# Substitutions in an antibody Fv against a bacterial GFA family protein

An arginine on a loop of the target, a bacterial GFA family protein, offers a binder both a positive charge and a long side chain to lie against. The binder here is an antibody Fv, numbered sequentially along each chain. All structures and binding effects below are predicted by computation, not measured in a laboratory.

Target: MALPKDAITGGCQCGAVRYALEPKPYKIYVCHCLECQKQSASAFGLSMPLKFEDLALEGETAEYVRSTDSGARTRCIFCRQCGTRLYHRSDRSPEFVTIKAGTLDETHSIKPVAHIWVSRKQPWVVLDDDVPAYASQPPDLKGWRDELIGNSGRDK

Starting design: VH: EVQLVESGGGLVQPGGSLRLSCAASGFTISDYAIHWVRQAPGKGLEWVARILAKDDQIRYADSVKGRFTISADTSKNTAYLQMNSLRAEDTAVYYCAKEEIVDDYSYVDVWGQGTLVTVSS VL: DIQMTQSPSSLSASVGDRVTITCRASQDIIRDGDDNLAWYQQKPGKAPKLLIYWIDNLQSGVPSRFSGSGSGTDFTLTISSLQPEDFATYYCQQHHNMRLTFGQGTKVEIK

Modelled complex:
Amino acid sequence: MALPKDAITGGCQCGAVRYALEPKPYKIYVCHCLECQKQSASAFGLSMPLKFEDLALEGETAEYVRSTDSGARTRCIFCRQCGTRLYHRSDRSPEFVTIKAGTLDETHSIKPVAHIWVSRKQPWVVLDDDVPAYASQPPDLKGWRDELIGNSGRDK
Amino acid sequence: EVQLVESGGGLVQPGGSLRLSCAASGFTISDYAIHWVRQAPGKGLEWVARILAKDDQIRYADSVKGRFTISADTSKNTAYLQMNSLRAEDTAVYYCAKEEIVDDYSYVDVWGQGTLVTVSS
Amino acid sequence: DIQMTQSPSSLSASVGDRVTITCRASQDIIRDGDDNLAWYQQKPGKAPKLLIYWIDNLQSGVPSRFSGSGSGTDFTLTISSLQPEDFATYYCQQHHNMRLTFGQGTKVEIK
Repeated sequence: MALPKDAITGGCQCGAVRYALEPKPYKIYVCHCLECQKQSASAFGLSMPLKFEDLALEGETAEYVRSTDSGARTRCIFCRQCGTRLYHRSDRSPEFVTIKAGTLDETHSIKPVAHIWVSRKQPWVVLDDDVPAYASQPPDLKGWRDELIGNSGRDK
Repeated sequence: EVQLVESGGGLVQPGGSLRLSCAASGFTISDYAIHWVRQAPGKGLEWVARILAKDDQIRYADSVKGRFTISADTSKNTAYLQMNSLRAEDTAVYYCAKEEIVDDYSYVDVWGQGTLVTVSS
Repeated sequence: DIQMTQSPSSLSASVGDRVTITCRASQDIIRDGDDNLAWYQQKPGKAPKLLIYWIDNLQSGVPSRFSGSGSGTDFTLTISSLQPEDFATYYCQQHHNMRLTFGQGTKVEIK
């Protein structure tokens, strides 16, 4: 994959799927809800929302389409070979995606800007007092996520 | 401002038909689920039907299935409840309500004022 | 099919009292990561008003004396210090498989 020097890159466990993002200061949040625990097979999910147009992805993927009790449909994209979950995309907001930030090549510098659904947090997980934490979600969830995406799309 | 306004209620004889309207303002109706919920005099709330027009998702309570039809007209930003073969037990105030859907989560946040349907000889 | 049973059906209370209303689902509603239990207040002649969504989230503009809790099949609405404007009927509501189910209601009356 030919990329700019400063591209942000990631991929699946086996290397068959690779992605590159526009070089922007993306924001990452932690979701402790029970669904994110299952999706990550871990204590929480690391979510990095961005515009779909900023994502360039190569390799064979497959999808799992999840419907909820409300009828929302979310496409969960994973590597066809190794099953690594890479991102999800809602049919209601197809212009946006959420990357599973654990798939980034560079993870040491990840600093989440918020924790959501801490009312479902596994008790052993200790939170940084300097990072906002919400019992479920921040007020005006749509506006909050739009601001994260707008901020992640800007280099100012 | 987000608002829902019901209309079309009235007096109708058993076996008759009536169409209720739910006019939405402040949001695009096809992007959200719309519910009809009714309340018989002196009784509790009873869910009737749901439509999410964007995804072609429709559900009915068993008590009205086959007699009532929910629909939406995106060009008029309005949902409808067509009620056929009306019975006395359908007498109620009919509310429409908006379901906010954010990713995997939802809640019903806005209700209209209701419209009274009376099924009586 | 999920049924919602509220307790009590009615209660009498005085201004300043702590009021607790319970709602029991016929089966666990927390499965699938969804926290789809809500509480509504309804005054005579008025539409229901959302108080709490997702078990314990307070709707904007609702006083902090209202709180929700619960898990599994058992859920609670608490009014920490009852006010004159709180005399009303309260409904719990679950959302499952794109359907809503309401509890039968709890009428809170002045003593």

That arginine, Arg92, initially meets heavy-chain Asp55 and Ile101. Both chains contact the target's Asp69–Gly71 stretch and Trp117. Each candidate is compared with the working design, the best so far.

## Heavy-chain D103G + light-chain W54L

Heavy-chain Asp103 forms a salt bridge with target Arg145, and light-chain Trp54 rests against Trp117 and Gln137. According to the prediction, the variant binds worse than the working design. Neither replacement keeps a steady contact, and heavy-chain Tyr105 leaves Trp117. Leucine may be too small to cover this surface, though the two effects cannot be separated.

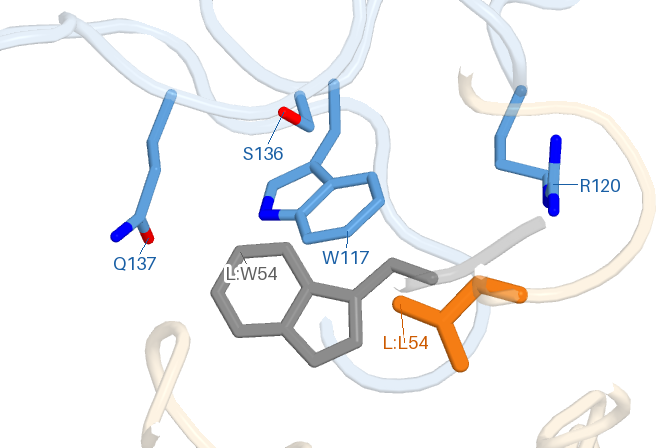
Light-chain W54L near target Trp117 and Gln137, with the old side chain gray, the new one orange and target residues blue. The close-ups each come from a single predicted structure, whose polar contacts are dashed; a bond that most other predictions lack is treated as absent in the text.

## Heavy-chain R50L + light-chain N57W

Heavy-chain Arg50 hydrogen-bonds to the backbone of target Ser70, and light-chain Asn57 to Ser136. The modelled result against the working design is much weaker binding. No reliable pose emerges. Leucine cannot donate the arginine's hydrogen bond, and tryptophan adds considerable bulk, so either could contribute.

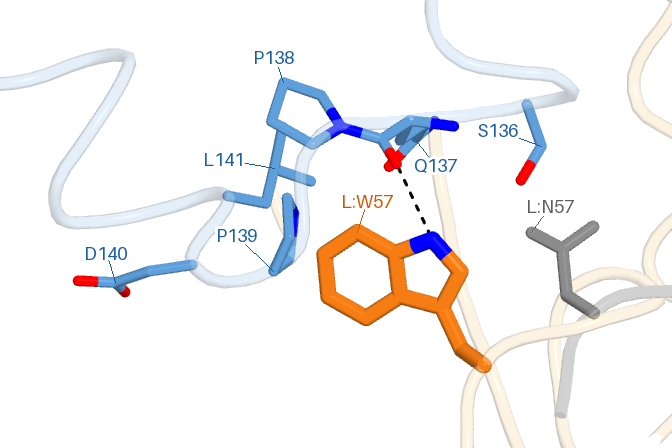
Light-chain N57W beside the target's Ser136–Leu141 stretch.

## Heavy-chain R50Y + D103N

These substitutions replace Arg50, bonded to target Ser70, and Asp103, paired with Arg145. According to the structural model, they decrease binding. The pose is again uncertain. Both candidates lacking Arg50 share this behavior, which suggests that it helps position the Fv, although neither isolates it.

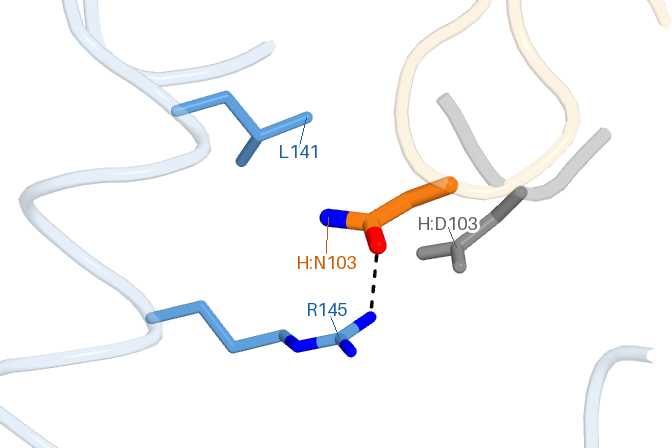
Heavy-chain D103N with target Leu141 and Arg145.

## Heavy-chain K54Q + light-chain D32T

Heavy-chain Lys54 only grazes target Arg92, as light-chain Asp32 does Glu35. Computed binding is essentially unaltered, so the working design stays. Gln54 remains marginal to Arg92, and Thr32 brushes Asp69. Contacts this slight probably contribute little.

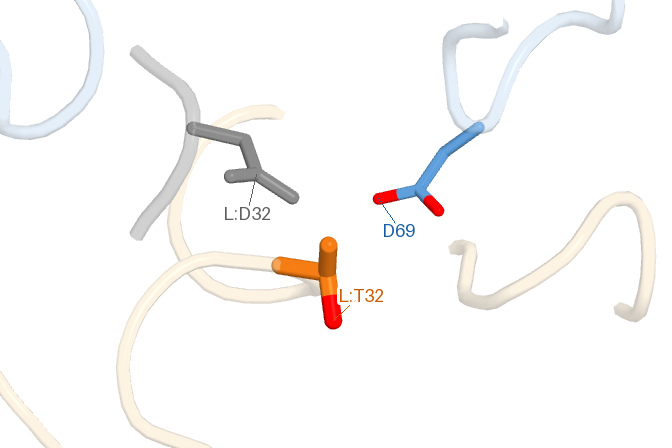
Light-chain D32T near target Asp69, with the old binder laid onto the new pose.

## Heavy-chain D55E + light-chain I30L

Heavy-chain Asp55 forms a salt bridge with target Arg92, while light-chain Ile30 has no stable contact. Predicted affinity improves, and both substitutions are carried forward. Glu55 keeps the bridge and also lies against Arg92, plausibly because of its extra methylene. Leu30 just reaches Leu34, and heavy-chain Asp104 gains contacts with Thr68 and Ala72.

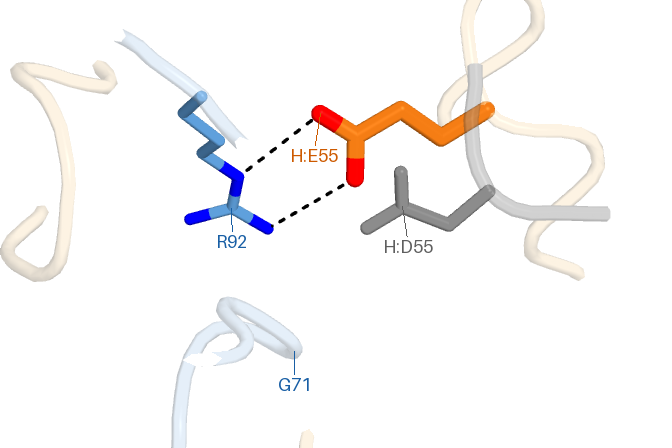
Heavy-chain D55E with target Gly71 and Arg92.

## Light-chain G33E + H95M

Gly33 makes no steady contact, and His95 now only skims target Asp69 and Ser70. The pair is expected to raise affinity and joins the working design. Glu33 lightly touches target Cys33 and Trp117, while Met95 skims the same residues as before. A salt bridge to Arg66 and a hydrogen bond to Ser136 disappear, so the contacts do not explain the gain.

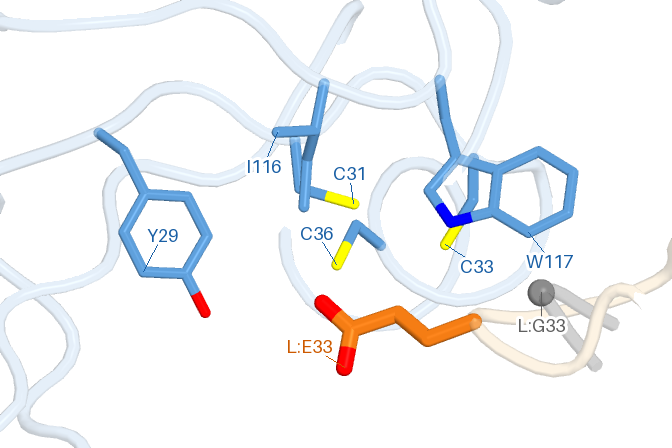
Light-chain G33E near target Tyr29, Cys31, Cys33 and Trp117, with the old binder laid onto the new pose.

## Heavy-chain L52V + E55D

Leu52 sits at the fringe of target Arg92, which Glu55 holds by packing and charge. The variant is predicted to bind far worse than the working design. Val52 has no steady contact, and Asp55 retains the salt bridge but loses the packing. This fits a preference for glutamate's reach, although valine may share responsibility.

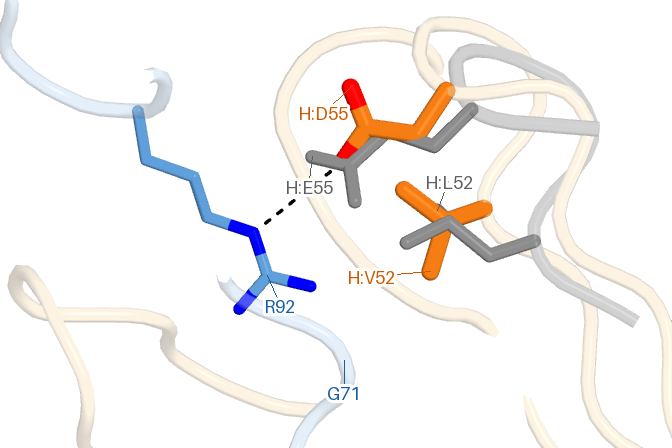
Heavy-chain L52V + E55D with target Gly71 and Arg92.

## Heavy-chain V102Y + D103G

Val102 currently lacks a steady partner, while Asp103 pairs with target Arg145 and bonds to Arg92 through its backbone. Modelled binding is stronger than in the working design, and both substitutions are kept. Tyr102 lies against Lys142 and Arg145, whose long side chains suit an aromatic ring. Gly103 preserves the backbone bond, and light-chain Arg31 and Glu33 gain bonds to Leu34 and Tyr29, respectively. The Asp103 salt bridge thus appears dispensable, at least alongside tyrosine.

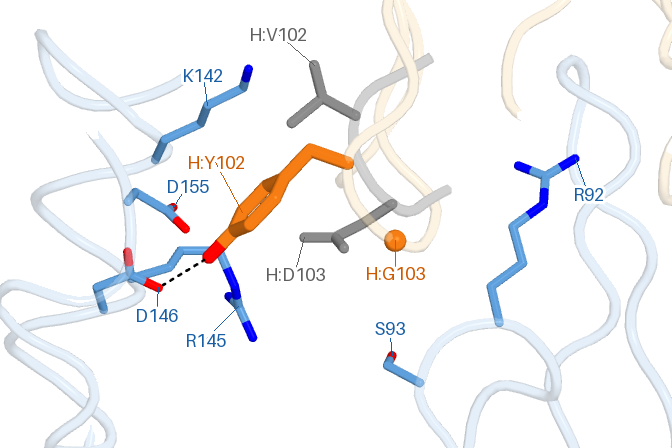
Heavy-chain V102Y + D103G with target Arg92, Lys142, Arg145 and Asp146.

## Heavy-chain D104Y + light-chain R31I

Heavy-chain Asp104 sits against target Thr68 and Ala72 and hydrogen-bonds to Ser70, Thr74 and Ser90. Light-chain Arg31 makes backbone bonds with Leu34 and Glu35. In the structural model, the substitutions sharply decrease binding. Tyr104 loses the bonds to Thr74 and Ser90, hydroxyl-bearing residues that probably suit a compact carboxylate. Ile31 scarcely reaches Leu34, and light-chain Glu33 also loses contacts.

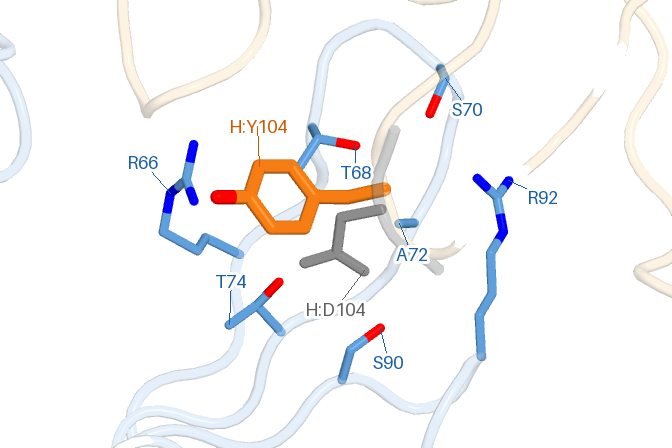
Heavy-chain D104Y among target Thr68, Ser70, Ala72, Thr74 and Ser90.

## Heavy-chain I101V + light-chain D35L

Heavy-chain Ile101 leans on target Arg92, and light-chain Asp35 lies near the like-charged Asp69. Computed binding is weaker. Val101 still meets Arg92, and Leu35 gains Trp117 and Gln137. However, light-chain Leu30 and Arg31 lose backbone bonds, and Asp34 approaches Asp69. Rearrangement of this light-chain loop may outweigh the new packing.

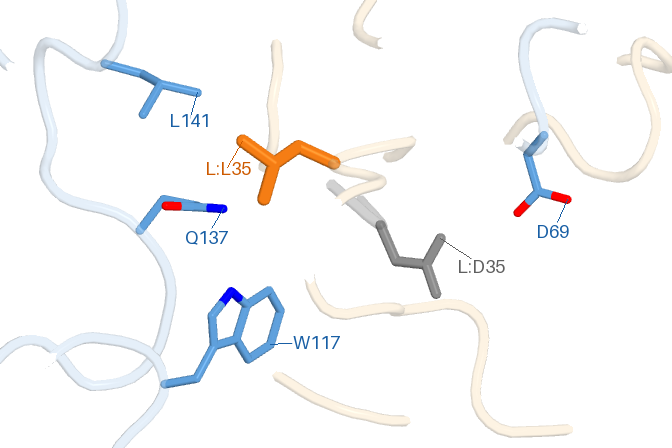
Light-chain D35L with target Asp69, Trp117, Gln137 and Leu141.

## Light-chain H96R + M98Q

His96 hydrogen-bonds to target Asp69. Met98 bonds to the same residue backbone to backbone and covers Ser70 and Gly71. Predicted affinity is reduced. Arg96 touches Asp69 without a hydrogen bond or salt bridge, Gln98 gives up Ser70, and light-chain Arg31 loses its backbone bonds. Fit seems to matter more here than complementary charge.

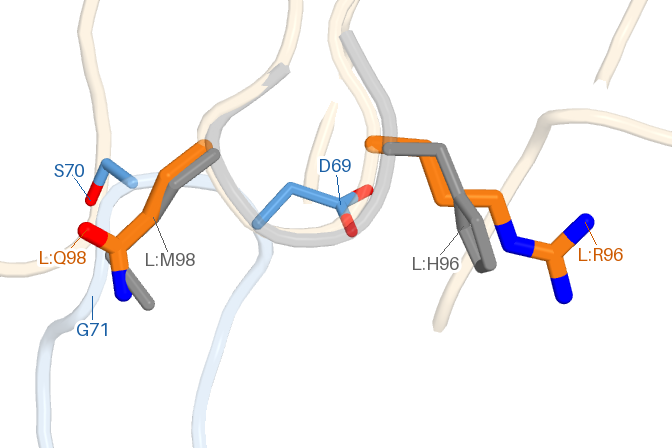
Light-chain H96R + M98Q with target Asp69, Ser70 and Gly71.

## Heavy-chain S106Y + light-chain N57R

Heavy-chain Ser106 grazes target Ser70, and light-chain Asn57 loosely borders Ser136–Asp140. The pair is expected to leave affinity about the same and is not retained. Tyr106 rests on Ser70, and Arg57 bonds to the backbone of Pro138 and Pro139. Heavy-chain Asp104 loses contacts with Thr68 and Thr74, possibly cancelling these additions.

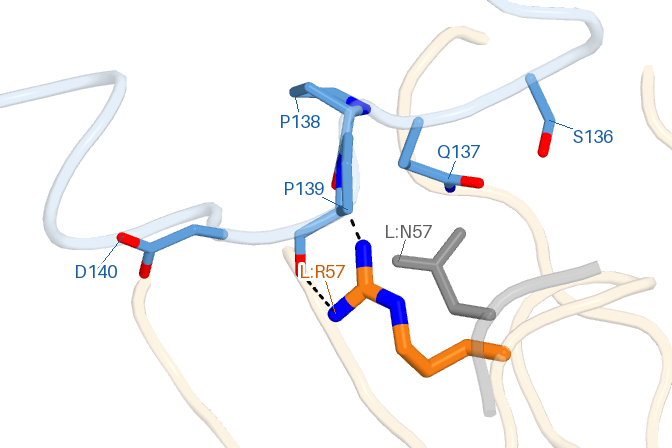
Light-chain N57R alongside target Ser136–Asp140.

## Heavy-chain I101F + light-chain Y53M + R99Q

Heavy-chain Ile101 contacts target Arg92, whereas light-chain Tyr53, in the framework, and Arg99 have no steady partner. According to the prediction, the variant binds better, and it becomes the working design. Phe101 stays against Arg92, where a ring could favorably meet the positive charge. Met53 and Gln99 remain without stable contacts, but light-chain Asn57 gains a bond to Pro138, and credit cannot be assigned to one substitution.

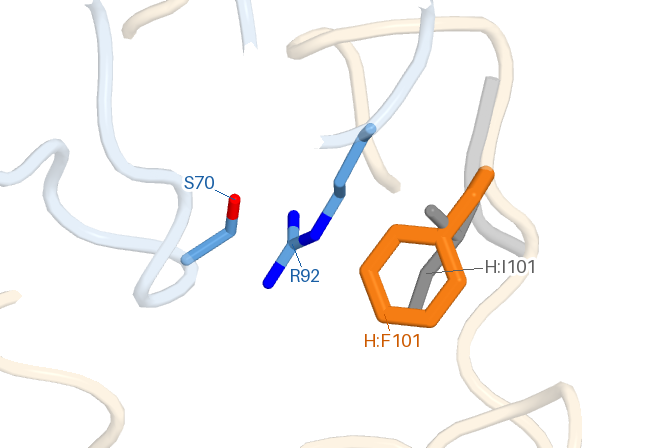
Heavy-chain I101F with target Ser70 and Arg92.

## Heavy-chain L52S + S106P

Leu52 and Ser106 make only glancing contact with target Arg92 and Ser70, respectively. Against the working design, modelled binding is much weaker. The pose is too uncertain to read contacts from. Proline restricts the backbone and might distort the loop carrying heavy-chain residues 101–105, but serine's role is unresolved.

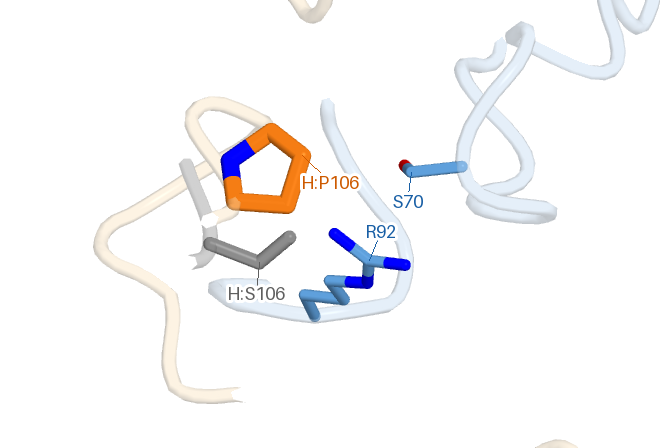
Heavy-chain S106P with target Ser70 and Arg92.

## Heavy-chain Y32D + L52A

Tyr32 has no steady contact, and Leu52 just reaches target Arg92. According to the structural model, the substitutions increase binding, and both are kept. Neither new residue holds the target directly. Instead, heavy-chain Glu100 gains a salt bridge with Lys142, while heavy-chain Gly103 and light-chain Ile29 make backbone bonds to Arg92 and Arg120, respectively. The benefit is probably indirect, and lost bulk at position 52 cannot alone explain the valine and serine results.

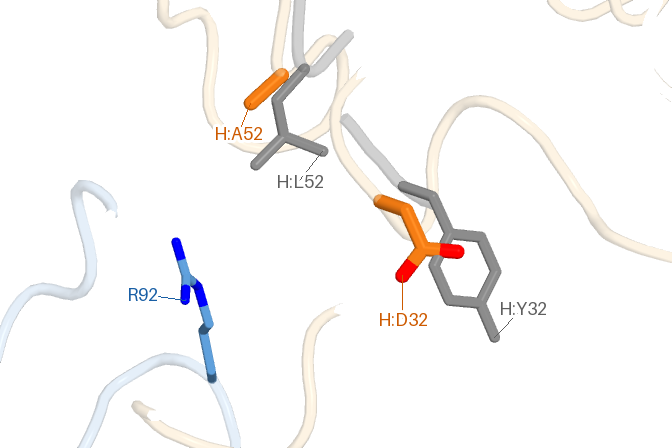
Heavy-chain Y32D + L52A with target Arg92.

## The resulting design

The best design carries heavy-chain Y32D + L52A + D55E + I101F + V102Y + D103G and light-chain I30L + G33E + Y53M + H95M + R99Q. It is predicted to bind far better than the starting design, with a confidently modelled interface.

Final design: VH: EVQLVESGGGLVQPGGSLRLSCAASGFTISDDAIHWVRQAPGKGLEWVARIAAKEDQIRYADSVKGRFTISADTSKNTAYLQMNSLRAEDTAVYYCAKEEFYGDYSYVDVWGQGTLVTVSS VL: DIQMTQSPSSLSASVGDRVTITCRASQDILRDEDDNLAWYQQKPGKAPKLLIMWIDNLQSGVPSRFSGSGSGTDFTLTISSLQPEDFATYYCQQMHNMQLTFGQGTKVEIK

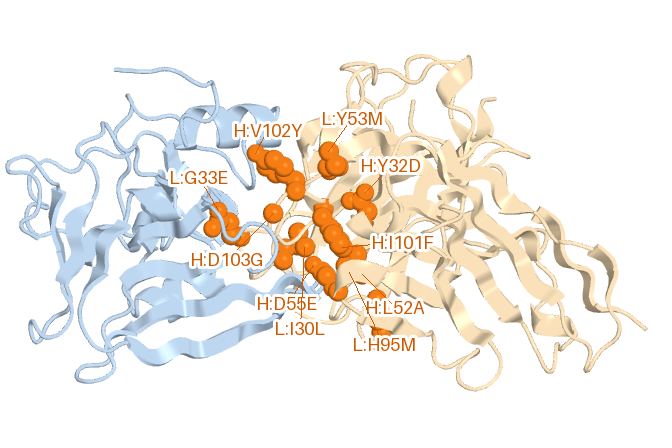
The whole final complex, with the target pale blue, the binder pale orange and side chains that differ from the start as orange spheres.

## What the target wants from a binder

Around the target's basic residues, the predictions favor acids combined with aromatic rings. Heavy-chain Glu55 and Phe101 contact Arg92, Tyr102 and Tyr105 lie along the Leu141–Arg145 surface, and Glu100 pairs with Lys142. Light-chain Glu33 pairs with Arg145 while fitting against Tyr29, Cys31 and Ile116.

Near target Thr68–Thr74, they favor well-placed hydrogen bonds: a long donor at heavy-chain Arg50, a compact acid at heavy-chain Asp104, and light-chain His96 and the Met98 backbone at Asp69. Elsewhere, they favor a large ring at light-chain Trp54, against Gln137 and Leu141, and preserved backbone bonds from light-chain residues 29–31.

Changes to avoid, on these predictions, include replacing heavy-chain Arg50, shortening Glu55, enlarging Asp104, placing proline at heavy-chain 106, and adding contacts at the expense of the light-chain loop around position 31. Because every candidate combines substitutions, each single-position preference remains an inference.